Engineer: The target is a DUF3168 domain-containing protein from an unclassified Arthrobacter: MSDALVFPSSRAGLFALIDGTVHEGEPVTACYHLQVDSSASLQGPFPLVHIHGRGGTQGFIDRVERRTIDVYAEGEKAERVLQSITAFICGANIDTPAGFFDSITCDGTPEETDYPSDTLNQATATFMITARPIN

The starting antibody Fv, numbered sequentially along each chain, is: VH: EVQLLESGGGLVQPGGSLRLSCAASGFTISHYSMNWVRQAPGKGLEWVSSISSRSGSTYYADSLKGRFTISRDNSKNTLYLQMNSLRAEDTAVYYCARGSFGQPAIWGQGTLVTVSS VL: QSVLTQPPSASGTPGQRVTISCTGTSSDIGEDSYVSWYQQLPGTAPKLLIYGEDINISGVPNRFSGSKSGTSASLAISGLRSEDFADYYCGTLDKSLHRTVFGGGTRLEIK

All structures and binding effects here are predictions and may be mistaken.

The first step pairs light-chain N56E and L93K. N56 makes backbone hydrogen bonds with target L34 and V36 and rests against Q35, while L93 has no lasting contact. What happens?

Analyst: The modelled interface improves, and this becomes the baseline. E56 keeps the backbone pairing and adds a hydrogen bond to target Q35, while K93 stays clear. Heavy-chain S53 and S55 also gain bonds to target T113 and E112, respectively. Glutamate's longer reach may help, but neither mutation is tested alone.

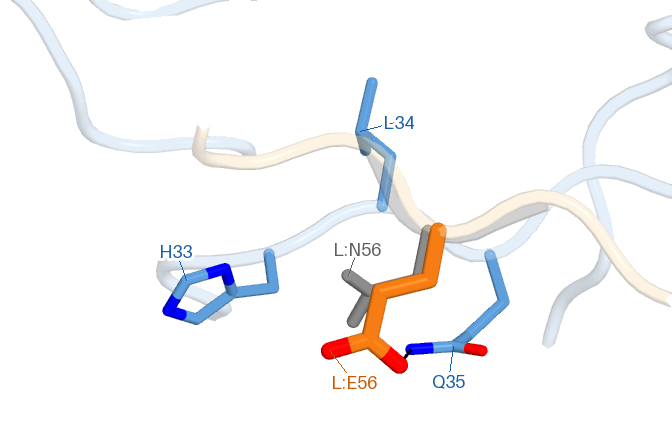
Light-chain N56E, with the old side chain gray, the new one orange, and target H33, L34 and Q35 blue. Here and below, any dashes link polar atoms that lie close in one sampled model; the description keeps to bonds found in a majority of the models.

Engineer: What about heavy-chain H31Y and R54W with light-chain I55V and I57M? H31 bonds to target Y115 and D118, and R54 contacts target E112, T113 and Y115. Both isoleucines touch target V36, and I55 also meets L34.

Analyst: This design is far less likely to bind, by the model. The light-chain replacements keep their contacts, but Y31 only leans on target S117 and D118, and W54 on N121. Heavy-chain S33 also releases target D114. The bulky aromatics probably disrupt the hydrogen bonding along this target loop.

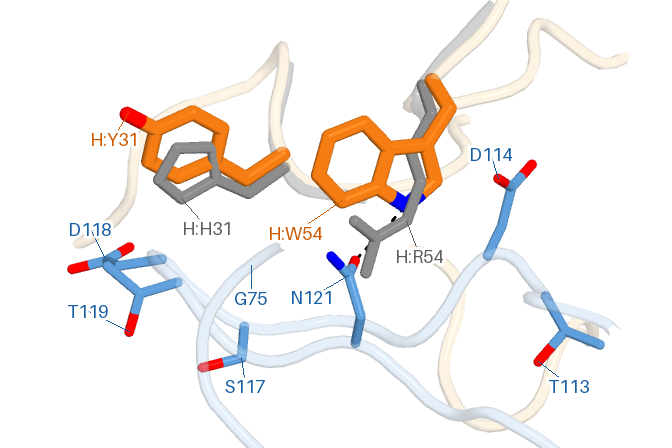
Heavy-chain R54W and H31Y near target T113, D114, S117, D118 and N121, with the old binder laid onto the new pose.

Engineer: Heavy-chain G102 bonds through its backbone to target D114. How does G102S fare?

Analyst: It is predicted to destabilize the complex. Serine holds no contact, and heavy-chain H31 and S33 lose backbone bonds to target Y115 and D114. Glycine's small size or flexibility may be needed to seat the loop.

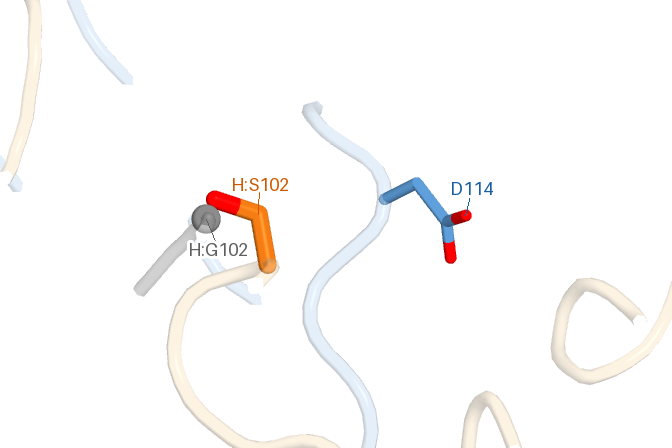
Heavy-chain G102S beside target D114.

Engineer: Next come heavy-chain Y32R, S52L, S53A and R54Q. Y32 touches target S117, and S52 bonds to E112. S53 and R54 bond to target T113's backbone, with R54 also lying against E112 and Y115.

Analyst: The modelled interface deteriorates sharply. The antibody cannot be placed reliably, so its new contacts are unknown. Changing several neighbouring hydrogen-bond donors at once is a plausible cause.

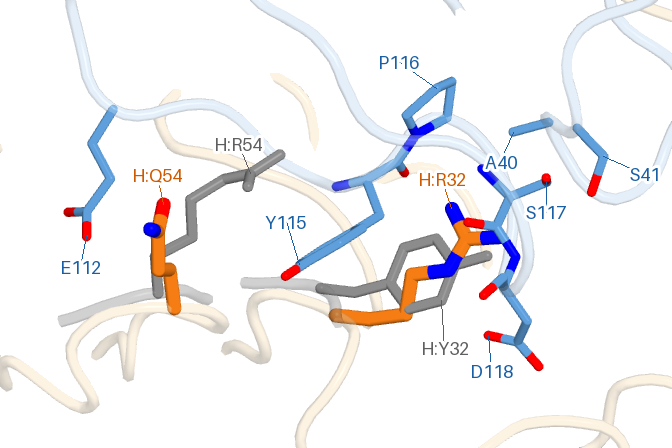
Heavy-chain Y32R and R54Q laid onto the earlier design's pose, near target E112, Y115, S117 and D118.

Engineer: And heavy-chain H31L, S53K and S55Y with light-chain E31H? On the target, H31 bonds to Y115 and D118, S53 to T113, and S55 to E112, while E31 contacts R54 and G55.

Analyst: Binding becomes much less likely, by the model. The new light-chain histidine bonds to target R54 and R66. However, heavy-chain L31 merely rests on target D118, K53 grazes D114 and Y115, and Y55 finds no stable partner. The lost heavy-chain hydrogen bonds probably outweigh any gain.

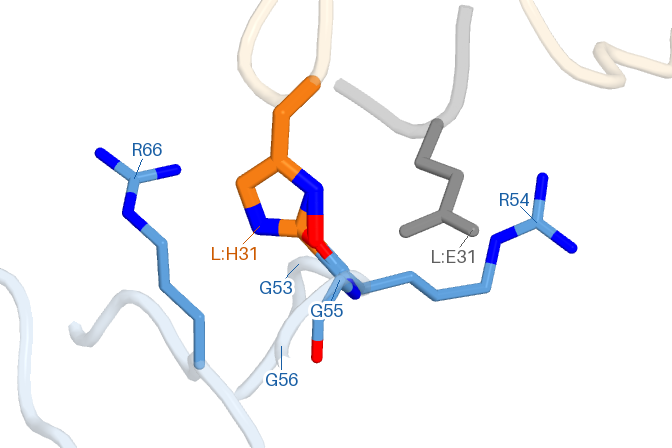
Light-chain E31H with target R54, G55 and R66.

Engineer: Consider heavy-chain S55G, S100Y, G102T and I106M. S55 bonds to target E112, S100 to A40 and D114, and G102 to D114, while I106 touches S39.

Analyst: Together they are predicted to destabilize the complex. Y100 lies against target A40 and M106 retains S39, but G55 and T102 disengage. This fits a preference for glycine at heavy-chain 102, though losing the bonds to target E112 could also matter.

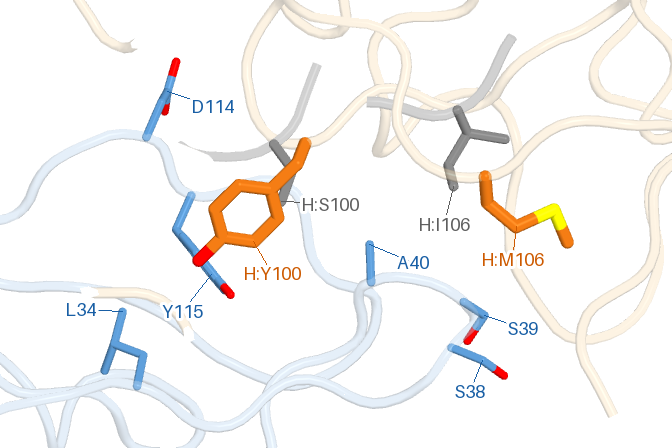
Heavy-chain S100Y and I106M near target S39, A40 and D114.

Engineer: What do heavy-chain Y32R and S33A do? Y32 sits against target S117, and S33 bonds to D114 through both backbone and side chain.

Analyst: The modelled interface deteriorates. R32 forms a salt bridge with target D118 and bonds to the backbone of Y115 and P116. But A33 only touches target D114, and heavy-chain H31 loses its hydrogen bonds. Arginine's new contacts apparently cannot replace the original network.

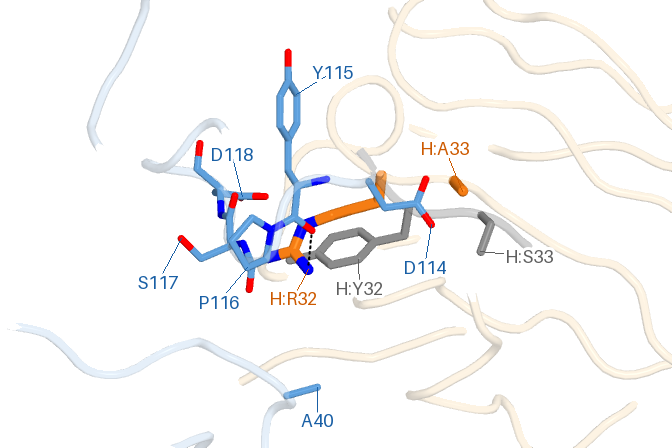
Heavy-chain Y32R and S33A with target D114, Y115, P116, S117 and D118.

Engineer: Suppose the mutations are heavy-chain Y32F and S55Y, where Y32 meets target S117 and S55 bonds to E112.

Analyst: That pair is less likely to bind, by the model. F32 preserves the contact with target S117, whereas Y55 only brushes E112. Losing the small serine donor beside that carboxylate seems the likelier cause.

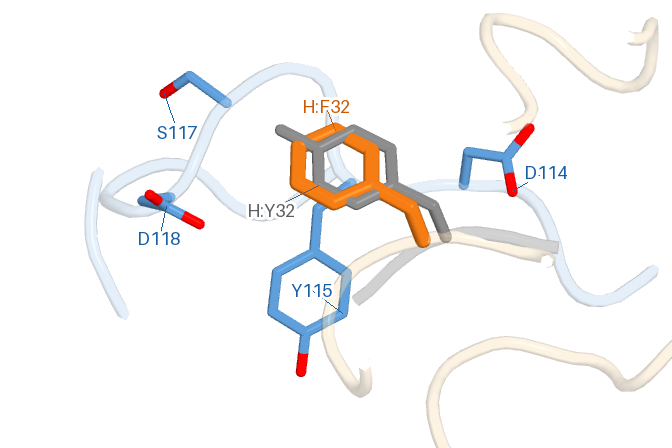
Heavy-chain Y32F near target Y115, S117 and D118.

Engineer: Heavy-chain S100 bonds to target A40's backbone and, through its own backbone, to D114. What follows from S100L?

Analyst: It is predicted to stabilize the complex and joins the baseline. Leucine makes only glancing contact with target A40 and D114, while heavy-chain R98 picks up a bond to A40's backbone. The loop may settle differently, but leucine's own contacts do not explain the gain.

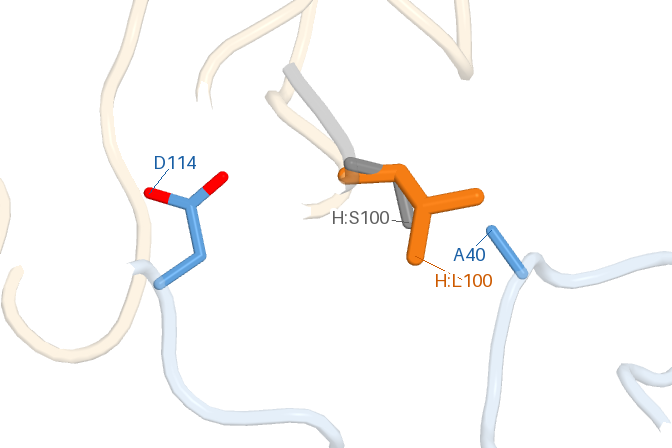
Heavy-chain S100L beside target A40 and D114.

Engineer: Now take light-chain E31D and E53Y. E31 skims target R54, G55 and R66, and E53 forms a salt bridge with target R54.

Analyst: The modelled interface deteriorates. D31 hardly reaches target R54, and Y53 only brushes it, H33 and G53. The missing salt bridge is a likely reason, since tyrosine offers arginine no negative charge.

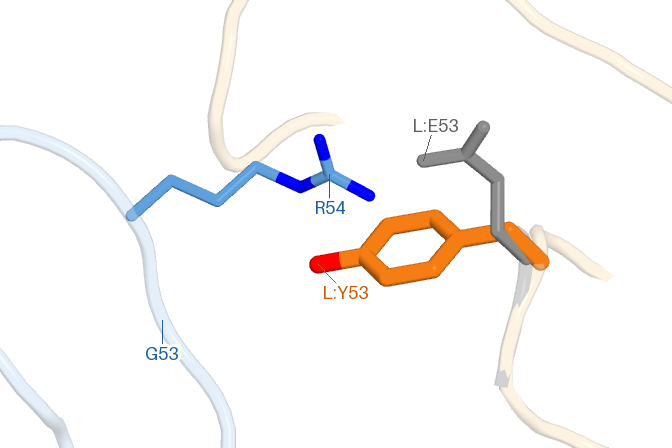
Light-chain E53Y with target G53 and R54.

Engineer: How about heavy-chain R54K and S55E with light-chain D54Y and S58L? Both heavy-chain residues bond to target E112, and R54 also contacts Y115 and N121. D54 meets target H33, L34 and H50, while S58 meets V36 and D37.

Analyst: The set is predicted to destabilize the complex. The light-chain backbone pairing survives, and L58 adds contact with target Q35 and Q43, but Y54 lacks the bond to H50. Heavy-chain K54 barely reaches target N121, and E55 has no steady partner. Repulsion between E55 and target E112 may contribute.

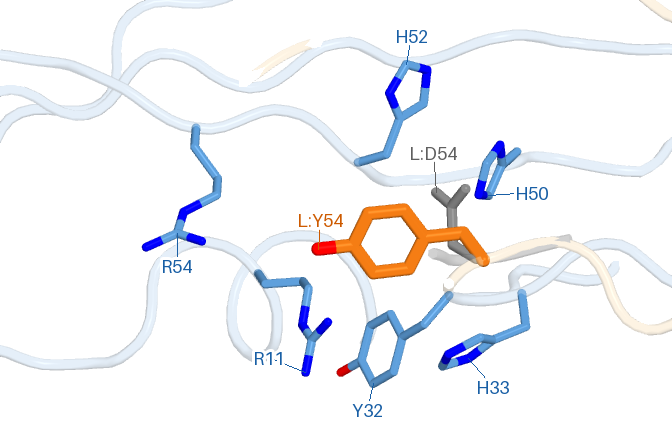
Light-chain D54Y near target H33, H50 and H52.

Engineer: The next step combines heavy-chain G26I, G99F and F101G with light-chain Y34R. G26 grazes target D118, and G99 grazes D114. F101 nestles against target L34 and Y72, with a backbone bond to D114. Y34 bonds to target H52.

Analyst: This variant is less likely to bind, by the model. I26 and F99 remain peripheral, G101 only brushes target D114, and R34 skims H50 and H52. Removing the phenyl ring from a hydrophobic patch probably hurts, though this step does not isolate it.

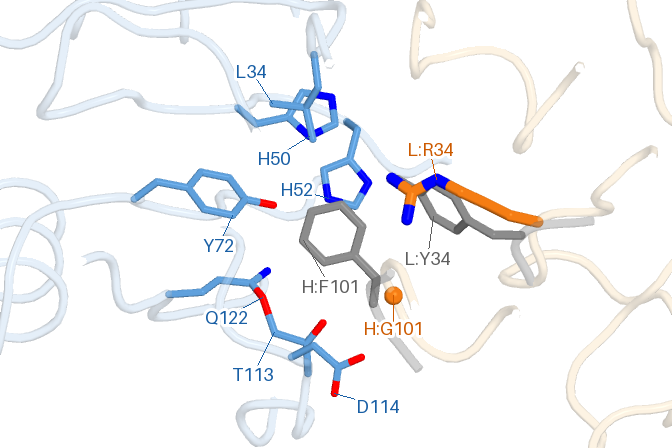
Heavy-chain F101G and light-chain Y34R with target L34, H50, H52, Y72 and D114.

Engineer: What if those same two aromatics, with the same starting contacts, undergo heavy-chain F101S and light-chain Y34N?

Analyst: The modelled interface deteriorates greatly. S101 leaves target L34 and Y72 and scarcely meets D114, while N34 holds no contact. Again, the patch seems poorly served by a small replacement for phenylalanine.

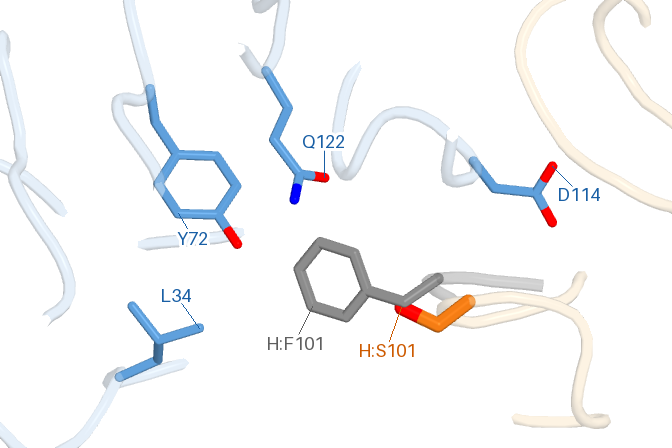
Heavy-chain F101S near target L34, Y72, D114 and Q122.

Engineer: Heavy-chain S53 bonds to target T113's backbone. What does S53G do alone?

Analyst: Predicted binding is essentially unchanged, so the baseline stays. Glycine gives up the bond, while light-chain E31 gains one to target G55. This particular serine appears dispensable.

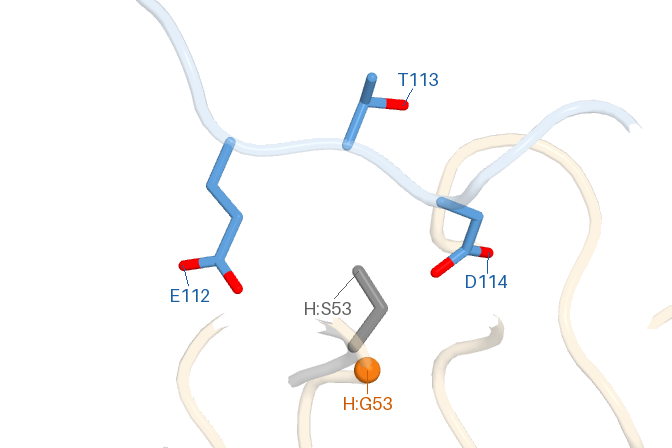
Heavy-chain S53G beside target E112, T113 and D114.

Engineer: Then combine heavy-chain S53G and T28V with light-chain Y34R and D94N. S53 bonds to target T113, T28 to D118, and Y34 to H52, while D94 has no regular partner.

Analyst: The combination is more likely to bind, by the model, and becomes the baseline. V28 keeps the backbone bond to target D118 and trades the side-chain bond for packing. R34 grazes target H50 and H52, and G53 and N94 stay clear. Elsewhere, heavy-chain F101 reaches target P116 and light-chain E53 bonds to H33, though light-chain D54 loses its bond to H50. The benefit may be indirect and cannot be assigned to one mutation.

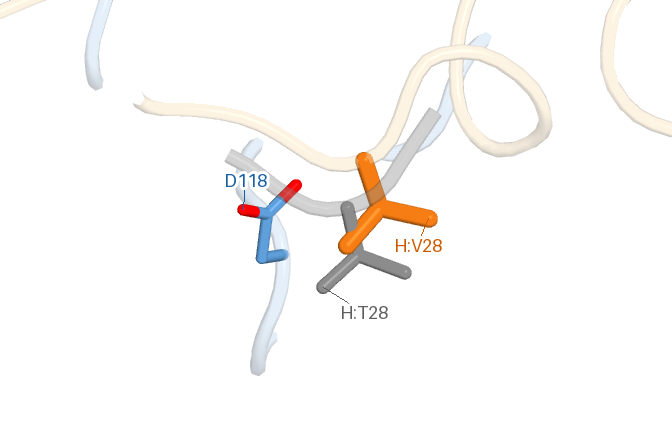
Heavy-chain T28V beside target D118.

Engineer: What about heavy-chain V28T and F101L with light-chain E56W and L97I? V28 contacts target D118, and F101 meets L34, Y72, P116 and D114. E56 lies along target H33 through V36, while L97 has no stable contact.

Analyst: The modelled interface is about as good as before, and the baseline is kept. T28 restores the side-chain bond to target D118, and L101 retains only the backbone bond to D114. W56 preserves the strand pairing, I97 stays clear, and light-chain S58 gains bonds to target Q35 and V36. Leucine may be tolerable, or those gains may mask its cost.

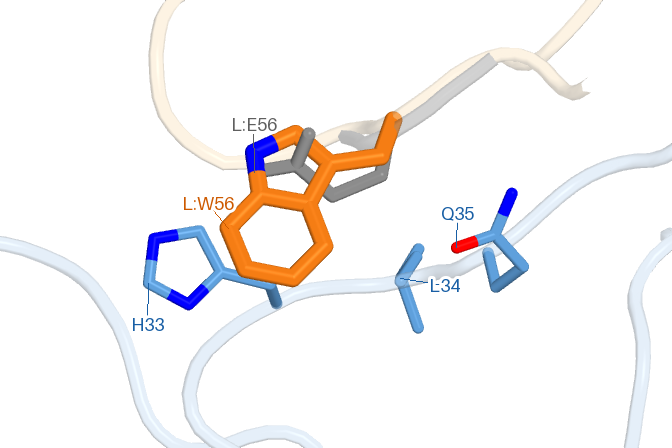
Light-chain E56W with target H33, L34 and Q35.

Engineer: And heavy-chain F101T alone, replacing the ring that touches target L34, Y72 and P116?

Analyst: It is predicted to destabilize the complex. Threonine keeps the backbone bond to target D114 but loses the packing, which suggests that the large hydrophobic side chain itself matters.

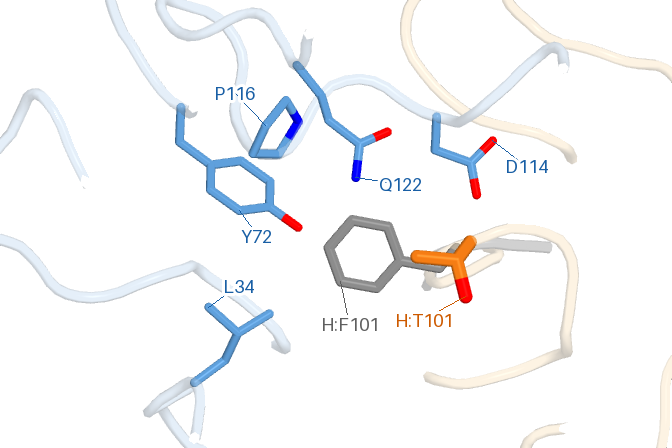
Heavy-chain F101T near target L34, Y72, D114 and P116.

Engineer: Which design comes out best overall?

Analyst: It carries heavy-chain T28V, S53G and S100L with light-chain Y34R, N56E, L93K and D94N. Its interface is confidently predicted, and by the model it is far more likely to bind than the starting design: VH: EVQLLESGGGLVQPGGSLRLSCAASGFVISHYSMNWVRQAPGKGLEWVSSISGRSGSTYYADSLKGRFTISRDNSKNTLYLQMNSLRAEDTAVYYCARGLFGQPAIWGQGTLVTVSS VL: QSVLTQPPSASGTPGQRVTISCTGTSSDIGEDSRVSWYQQLPGTAPKLLIYGEDIEISGVPNRFSGSKSGTSASLAISGLRSEDFADYYCGTKNKSLHRTVFGGGTRLEIK

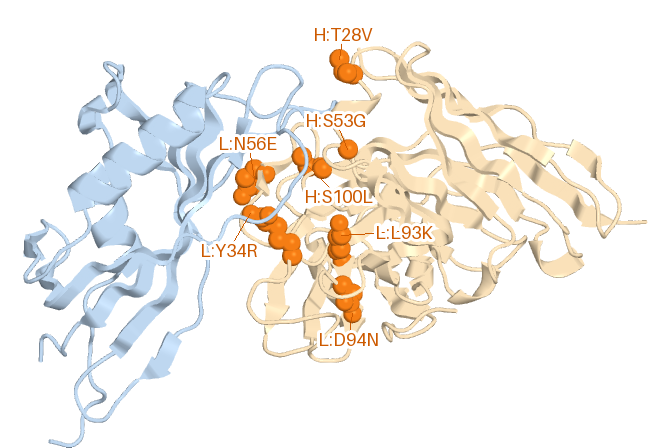
The whole final complex, with the target pale blue, the binder pale orange and side chains that differ from the start as orange spheres.

Engineer: What does this target want from a binder?

Analyst: The predictions favor hydrogen-bonding partners along the acidic target loop from E112 to D118, supplied by heavy-chain H31, S33, S52, R54 and S55, although the evidence for each comes from grouped mutations. Single mutations support glycine at heavy-chain 102, leucine over serine at 100, and a large hydrophobic residue such as phenylalanine at 101, against target L34, Y72 and P116.

Light-chain positions 54, 56 and 58 pair with target L34 and V36 through the backbone, and that pairing survives varied side chains. Charge matching also appears favored: light-chain E53 meets target R54, light-chain D32 meets target R66, and light-chain K95 meets target E111.

The predictions argue against small residues at heavy-chain 101, bulky replacements in the heavy-chain polar network, and losing the acid at light-chain 53. New contacts seem to be a poor trade when they cost the existing bonds to target E112 and Y115.